# Fitting a two-helix minibinder to a transcriptional regulator

The target, a predicted transcriptional regulator from Eubacteriales (possibly one domain of it): MEQDIRSLTGSEWSLMECLWEDSPRSSMQVVSDLKRRVGWSKSTTLTMLRRMASKGLLKSTSEGGTRLYSPNLKREEATAKETKEFLDKVYQGSVSLMMSSMAENRELTQEEIDELYEILRKAEEGQK

The starting binder, 64 residues long: SDREREIRRLRAEIRRLERLADALLAFVDSHPEPTPETEAASAMAQYIYRLIRGLQARIRELEQ

The two are predicted to dock like this:
Amino acid sequence: MEQDIRSLTGSEWSLMECLWEDSPRSSMQVVSDLKRRVGWSKSTTLTMLRRMASKGLLKSTSEGGTRLYSPNLKREEATAKETKEFLDKVYQGSVSLMMSSMAENRELTQEEIDELYEILRKAEEGQK
Amino acid sequence: SDREREIRRLRAEIRRLERLADALLAFVDSHPEPTPETEAASAMAQYIYRLIRGLQARIRELEQ
């Protein structure tokens, strides 16, 4: 069965943001941060730490008997991968056809279309 | 202050992005079946929400 090759989920982004801002951190430090940031329960955070370490998104070390977590993926790498996967989907889904269809149906103004094309331009620029 | 002005700029950008994402999702919702156009719109809306989360994180850093 083919593995689903995807960017980080929204929950994975939340946890990665915590560690990108300050790492390495113990599991209880991450629990405290994510409860404050996004309201996660202790059990949710501990489950996510275990899953993400198993997936290779985090690395852990033991210092003084305490397990510490840090990112195994740089923010820049995750952003580039997300942007590439987004652009791949957009090319497969025909962005120009989408823009034309929404414009014909008056679902977007010309200003909104221009804004969307600027978002795409910046995403492509970030891939350089 | 410079910090407060930057936070206001970021919040305005979030509002602009939210309007775009809402329009894209409304387009998706108006179609009973997936099409290449709605898949592009859905992917773009999802990408925009990730941009919004990044801006929210930036605001959080500035408020600390």

The site is mostly helical, with hydrophobic target residues such as F86, M98, M102, L116 and I119 bordered by charged ones such as E82, K89 and E112. Every structure and binding effect here is inferred by computation, and none is observed. Each design changes the best binder so far, called the parent, which stays in place unless a new one is named.

## Helix 2 and the hydrophobic patch

The first change is R60->E, replacing a binder arginine that sits near the target's like-charged R37. The variant's predicted binding parallels the parent's. E60 finds no lasting partner, so that repulsion probably costs little.

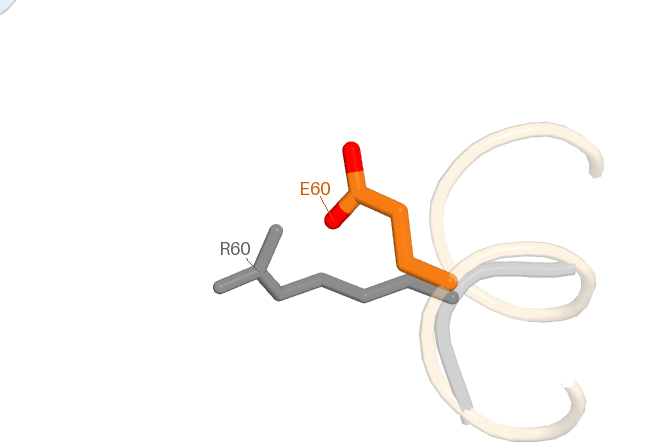
R60->E with the old binder laid onto the new pose and no target residue near enough to draw; close-ups show old side chains in gray, new ones in orange and target residues in blue. These views use one predicted model apiece and draw its polar contacts as dashes; only those that persist from model to model count as bonds in the text.

Next come L24->A, P36->A and E37->R. On helix 1, L24 rests against target M98, M102 and L116; on helix 2, E37 meets target L97 and M98, while P36 has no regular contact. The variant is predicted to bind far less strongly. The model cannot place it reliably; lost leucine packing is one plausible cause.

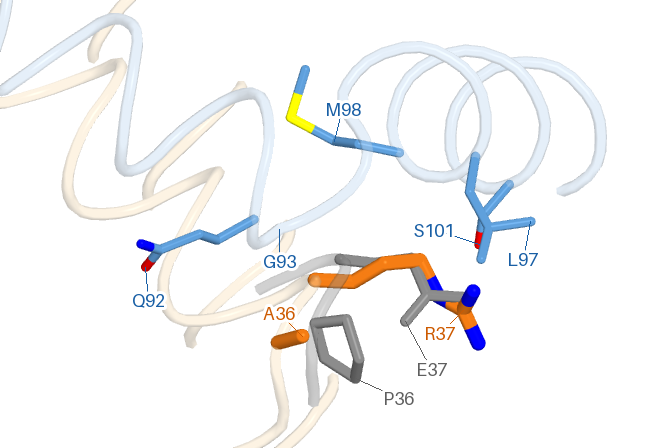
E37->R and P36->A laid onto the parent's pose, near target G93, L97 and M98.

M44->F and R53->M change a methionine lying against target F86, L116 and L120, and an arginine without a steady partner. Predicted binding surpasses the parent's, and this becomes the new parent. F44 keeps those contacts and adds target V95, M98 and I119, while M53 reaches target W13 and S14. The ring probably fills the patch better, though either change could contribute.

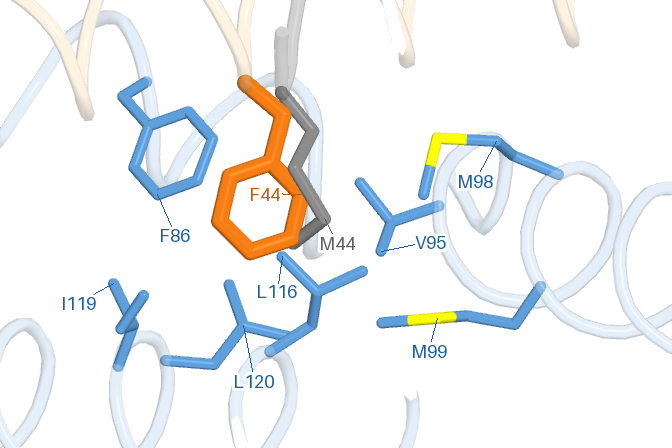
M44->F among target F86, V95, M98, L116, I119 and L120.

The next design combines A43->D, M53->Q and A57->S. A43 touches target K89, M53 covers target W13 and S14, and A57 grazes target E17 and E21. Modelled binding parallels the parent's. D43 forms a salt bridge with K89 and S57 hydrogen-bonds to target R75, but Q53 leaves W13. Polar gains may offset lost packing.

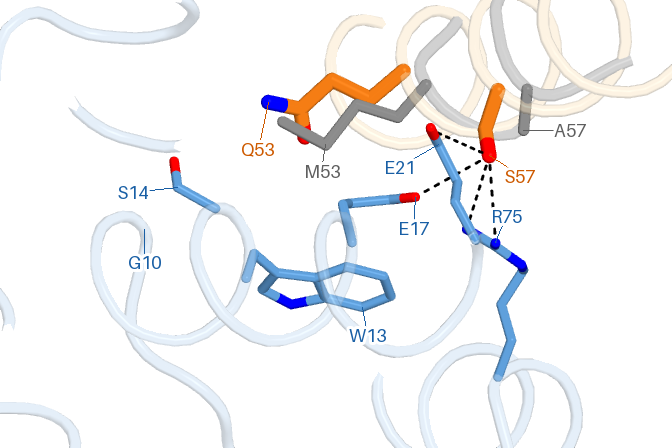
M53->Q and A57->S near target W13, S14, E17 and R75.

F44->Y, Q46->M and G54->P alter the central phenylalanine and two residues that only brush target E82 and E17, respectively. This variant is expected to bind far less strongly. The binder shifts: Y44 hydrogen-bonds to the target L116 backbone but leaves F86 and V95, and M46 meets target W13. The hydroxyl may suit the oily patch poorly, and proline may distort helix 2.

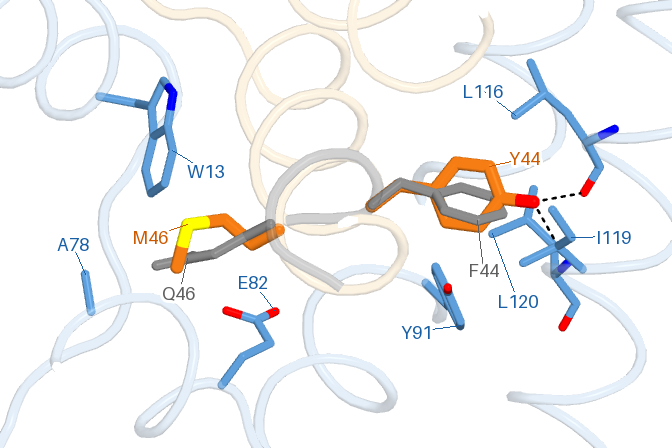
F44->Y and Q46->M with the old binder laid onto the new pose, near target W13, L116 and L120.

## Around the target's E82 and F86

Y47->H replaces a tyrosine spanning target T83, F86, I119 and A123. Computed binding surpasses the parent's, so H47 is carried forward. It keeps F86, gives up the other three, and both touches and hydrogen-bonds to target E82. A compact polar ring seems to suit this border between charge and hydrophobic surface.

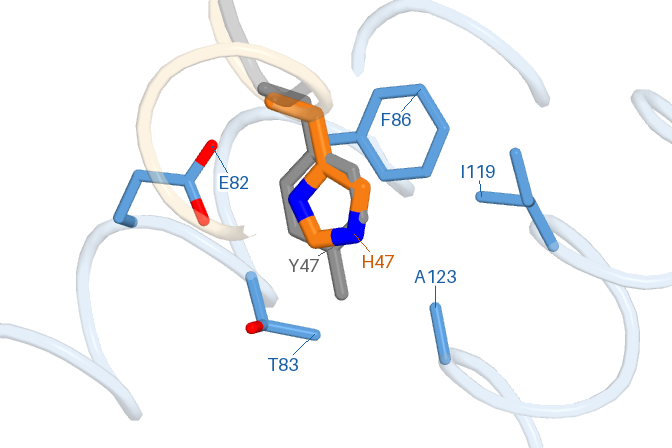
Y47->H beside target E82, T83, F86, I119 and A123.

L24->M and A40->S change the leucine against target M98, M102 and L116, and an alanine tucked against target S94 and V95. The variant underperforms the parent in the prediction. M24 keeps the same partners, and S40 hydrogen-bonds to the target backbone at G93 and S94, but binder I48 loses target I119. The new bonds may not repay burying a hydroxyl, or methionine's flexibility may be costly.

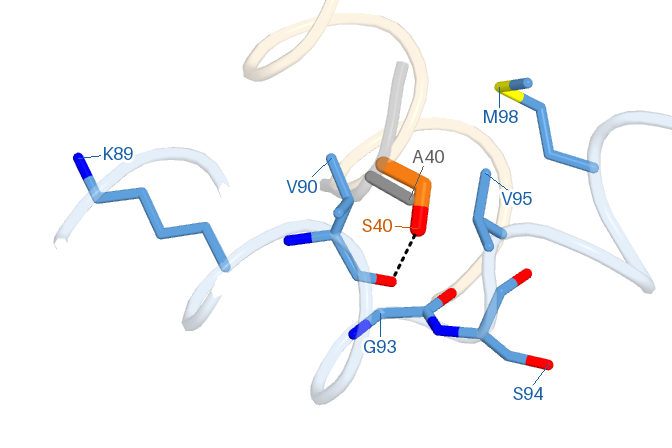
A40->S beside target G93, S94, V95 and M98.

H47->F swaps out the histidine that bonds to target E82 and leans on F86. The variant is predicted to bind less strongly. F47 recovers the tyrosine's partners, target T83, I119 and A123, but loses E82. With both larger rings behind histidine, the E82 interaction appears to matter more than broader packing.

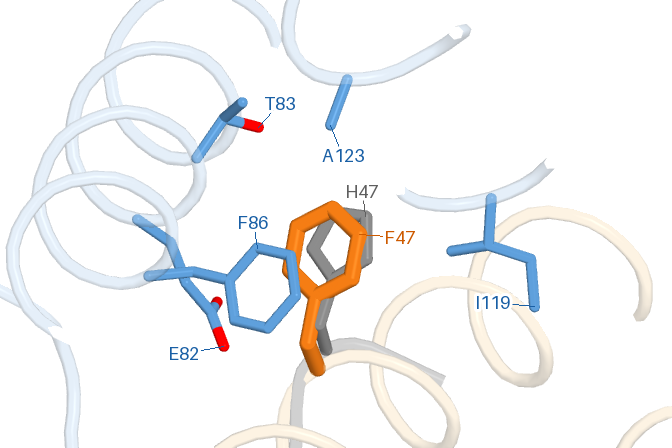
H47->F near target E82, T83, F86 and I119.

F44->W and H47->Q change both binder rings touching target F86, the first also against V95, L116 and I119, the second bonded to E82. Predicted binding trails the parent's by a wide margin. No dependable binding mode emerges. Tryptophan may overfill the patch, though the glutamine could share responsibility.

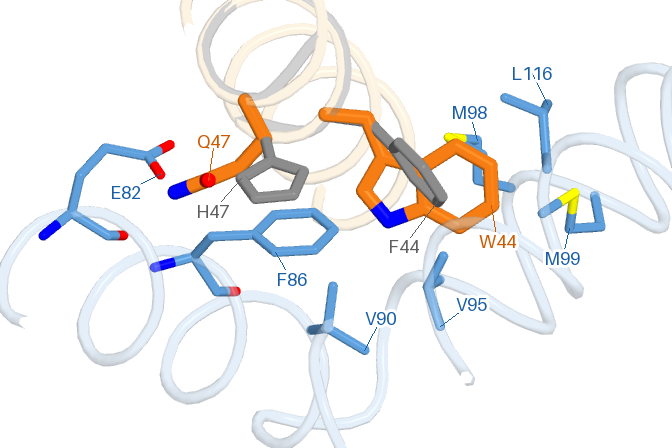
F44->W and H47->Q laid onto the parent's pose, near target E82, F86, V95 and L116.

F44->V, H47->I and R50->A replace the same rings, plus an arginine that pairs with target E82 and lies against W13 and T79. In the model, the variant greatly underperforms the parent. V44 reaches only target L120, I47 only F86, and A50 nothing consistently. Losing central packing and both polar links to E82 together probably explains it.

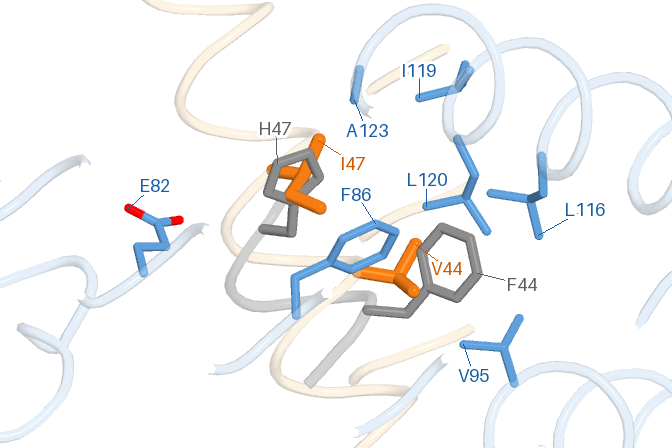
F44->V and H47->I near target E82, F86 and L120.

R50->L and Q64->R change that arginine again, along with the binder's last residue, which has no regular partner. The variant is expected to bind less strongly. L50 still touches target W13, T79 and E82, while R64 only skims target E21. Since the packing survives, the missing salt bridge is the likely cost.

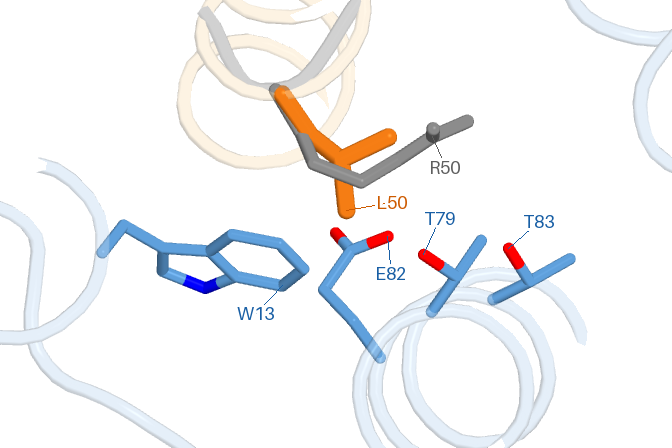
R50->L beside target W13, T79 and E82.

## Helix 1 and the near end of helix 2

A23->K, P36->D and A57->S change three residues with only glancing contacts: A23 near target M102, E107 and L108, P36 near target S94, and A57 near target E17 and R75. Modelled binding surpasses the parent's, and all three are carried forward. K23 lies along target L108 and forms a salt bridge with E112, D36 meets target G93, and S57 hydrogen-bonds to target E21. Lysine's greasy stem and charged tip suit this edge, although no change is tested alone.

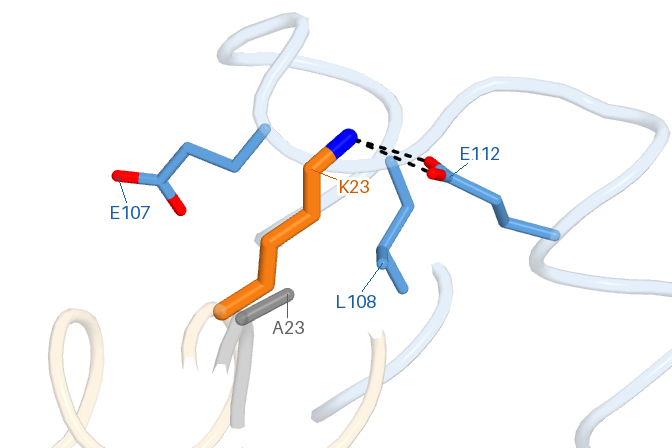
A23->K beside target E107, L108 and E112.

The next changes are L20->F, L24->M and D36->E. L20 touches target E112, E115 and L116, L24 spans target M98, M102 and L116, and D36 sits by target G93. Predicted binding falls far short of the parent's. F20 keeps the same partners and E36 hydrogen-bonds to target S94, but M24 retains only L116 and binder K23 loses its packing. The ring may push helix 1 out of place.

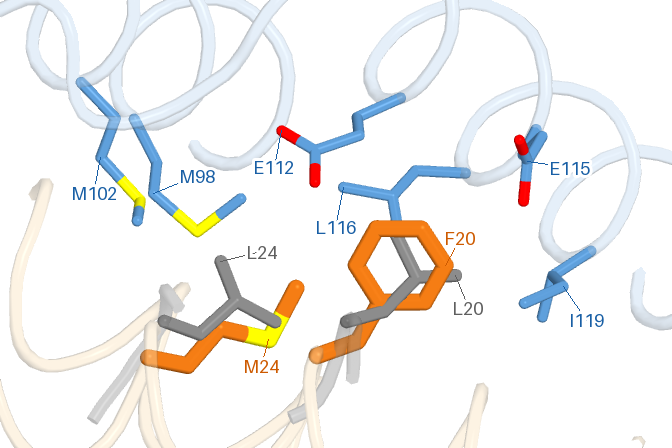
L20->F and L24->M near target M98, M102, E112 and L116.

E37->P and F44->V change the glutamate against target L97 and M98, and the phenylalanine at the patch's center. This variant is computed to bind far less strongly. P37 keeps both partners, but V44 touches only target F86, and binder H47 loses its bond to target E82. As before, valine looks too short, though proline's effect cannot be separated.

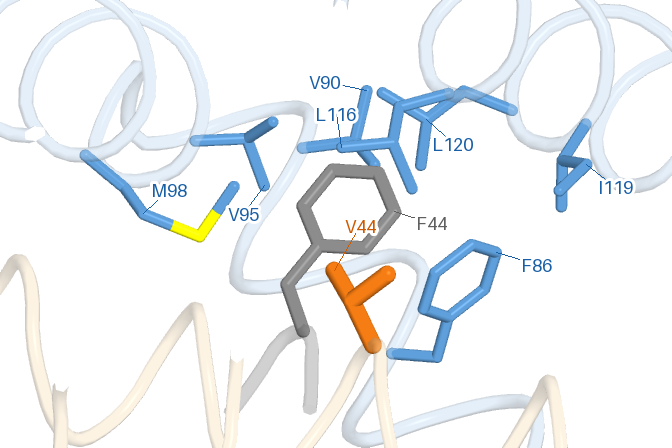
F44->V among target F86, V95, L116, I119 and L120.

L20->I, A40->V and A43->V put branched side chains where L20 meets target E112, E115 and L116, A40 meets target G93, V95 and M98, and A43 meets target K89. Predicted binding resembles the parent's. These contacts persist and V43 adds target F86, while binder F27 loses target S101. Modest aliphatic changes seem tolerated here.

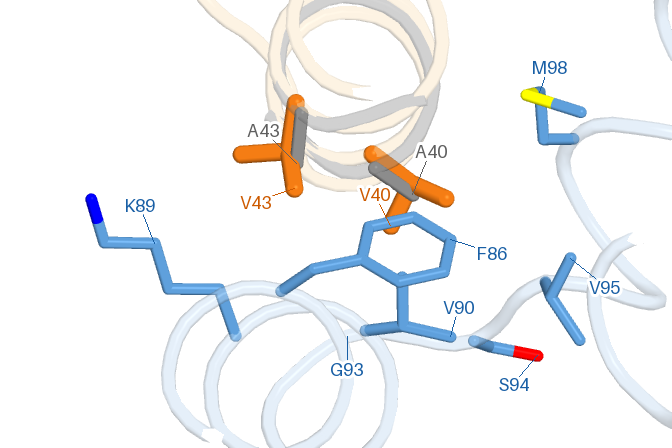
A40->V and A43->V near target F86, K89, G93 and V95.

E37->V, Q46->W and R50->S come next. E37 rests on target L97 and M98, Q46 grazes target E82 and K89, and R50 engages the target's E82, W13 and L8 backbone. The variant greatly underperforms the parent in the prediction. V37 keeps its partners and W46 reaches target T9, W13 and E82, but the binder shifts and neither S50 nor H47 bonds to E82. New aromatic packing apparently cannot replace those links.

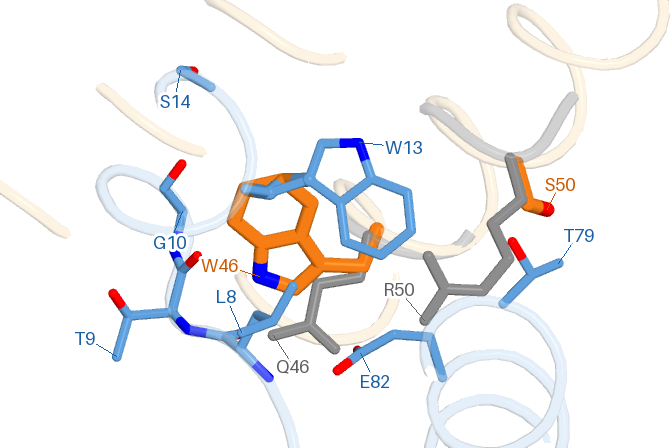
Q46->W and R50->S with the old binder laid onto the new pose, near target T9, W13 and E82.

A40->H, A41->E and A43->F enlarge three alanines: A40 against target G93, V95 and M98, A41 against M98, and A43 against K89. The variant is expected to bind far less strongly. Its position on the target is uncertain. This face of helix 2 probably lies too close for such bulk, or for a buried charge.

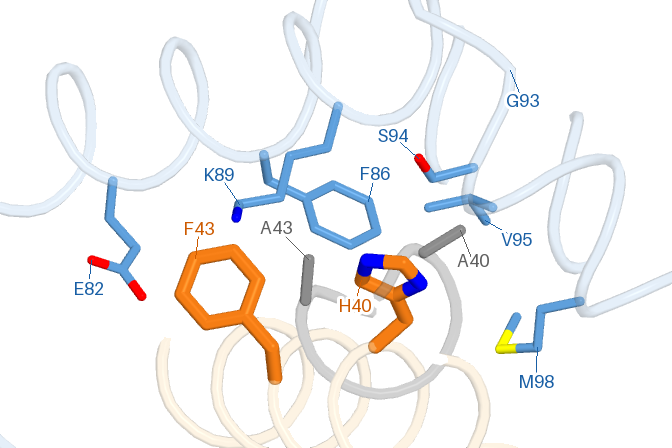
A40->H and A43->F laid onto the parent's pose, near target K89, G93, V95 and M98.

R16->E and L20->Y change an arginine paired with target E115 and the leucine against target E112, E115 and L116. Computed binding trails the parent's by a wide margin. E16 loses the salt bridge; Y20 keeps its partners, but binder K23, L24 and I48 lose target L108, L116 and I119, respectively. Charge reversal beside an acidic surface and crowding by the ring could both contribute.

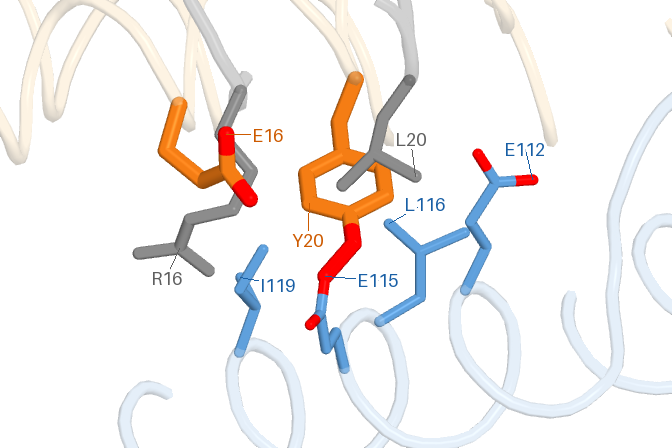
L20->Y and R16->E near target E112, E115, L116 and I119.

## What the target wants

The best design carries A23->K, P36->D, M44->F, Y47->H, R53->M and A57->S. It has a confidently modelled interface and is predicted to bind far better than the starting binder.

Its sequence: SDREREIRRLRAEIRRLERLADKLLAFVDSHPEPTDETEAASAFAQHIYRLIMGLQSRIRELEQ

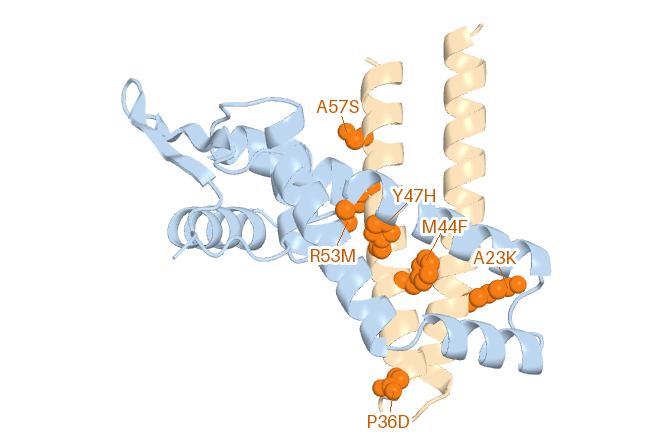
The final complex, with the target pale blue, the binder pale orange and side chains that differ from the start as orange spheres.

The predictions favor a hydrophobic center, with binder F44 against target F86, V95, L116 and I119, supported by L24 and an aliphatic residue at 20. Binder positions 40, 41 and 43 fare best small and nonpolar, with valine tolerated at 40 and 43.

Around that center, they favor partners for the target's glutamates: binder H47 and R50 for E82, K23 for E112, and R16 for E115. The clearest evidence is for H47, which is tested alone.

The changes to avoid, mostly judged in combination, are valine, tyrosine or tryptophan at 44, aromatic rings at 20, alanine or methionine at 24, bulk along the alanine face, and anything that gives up the polar links to the target's E82.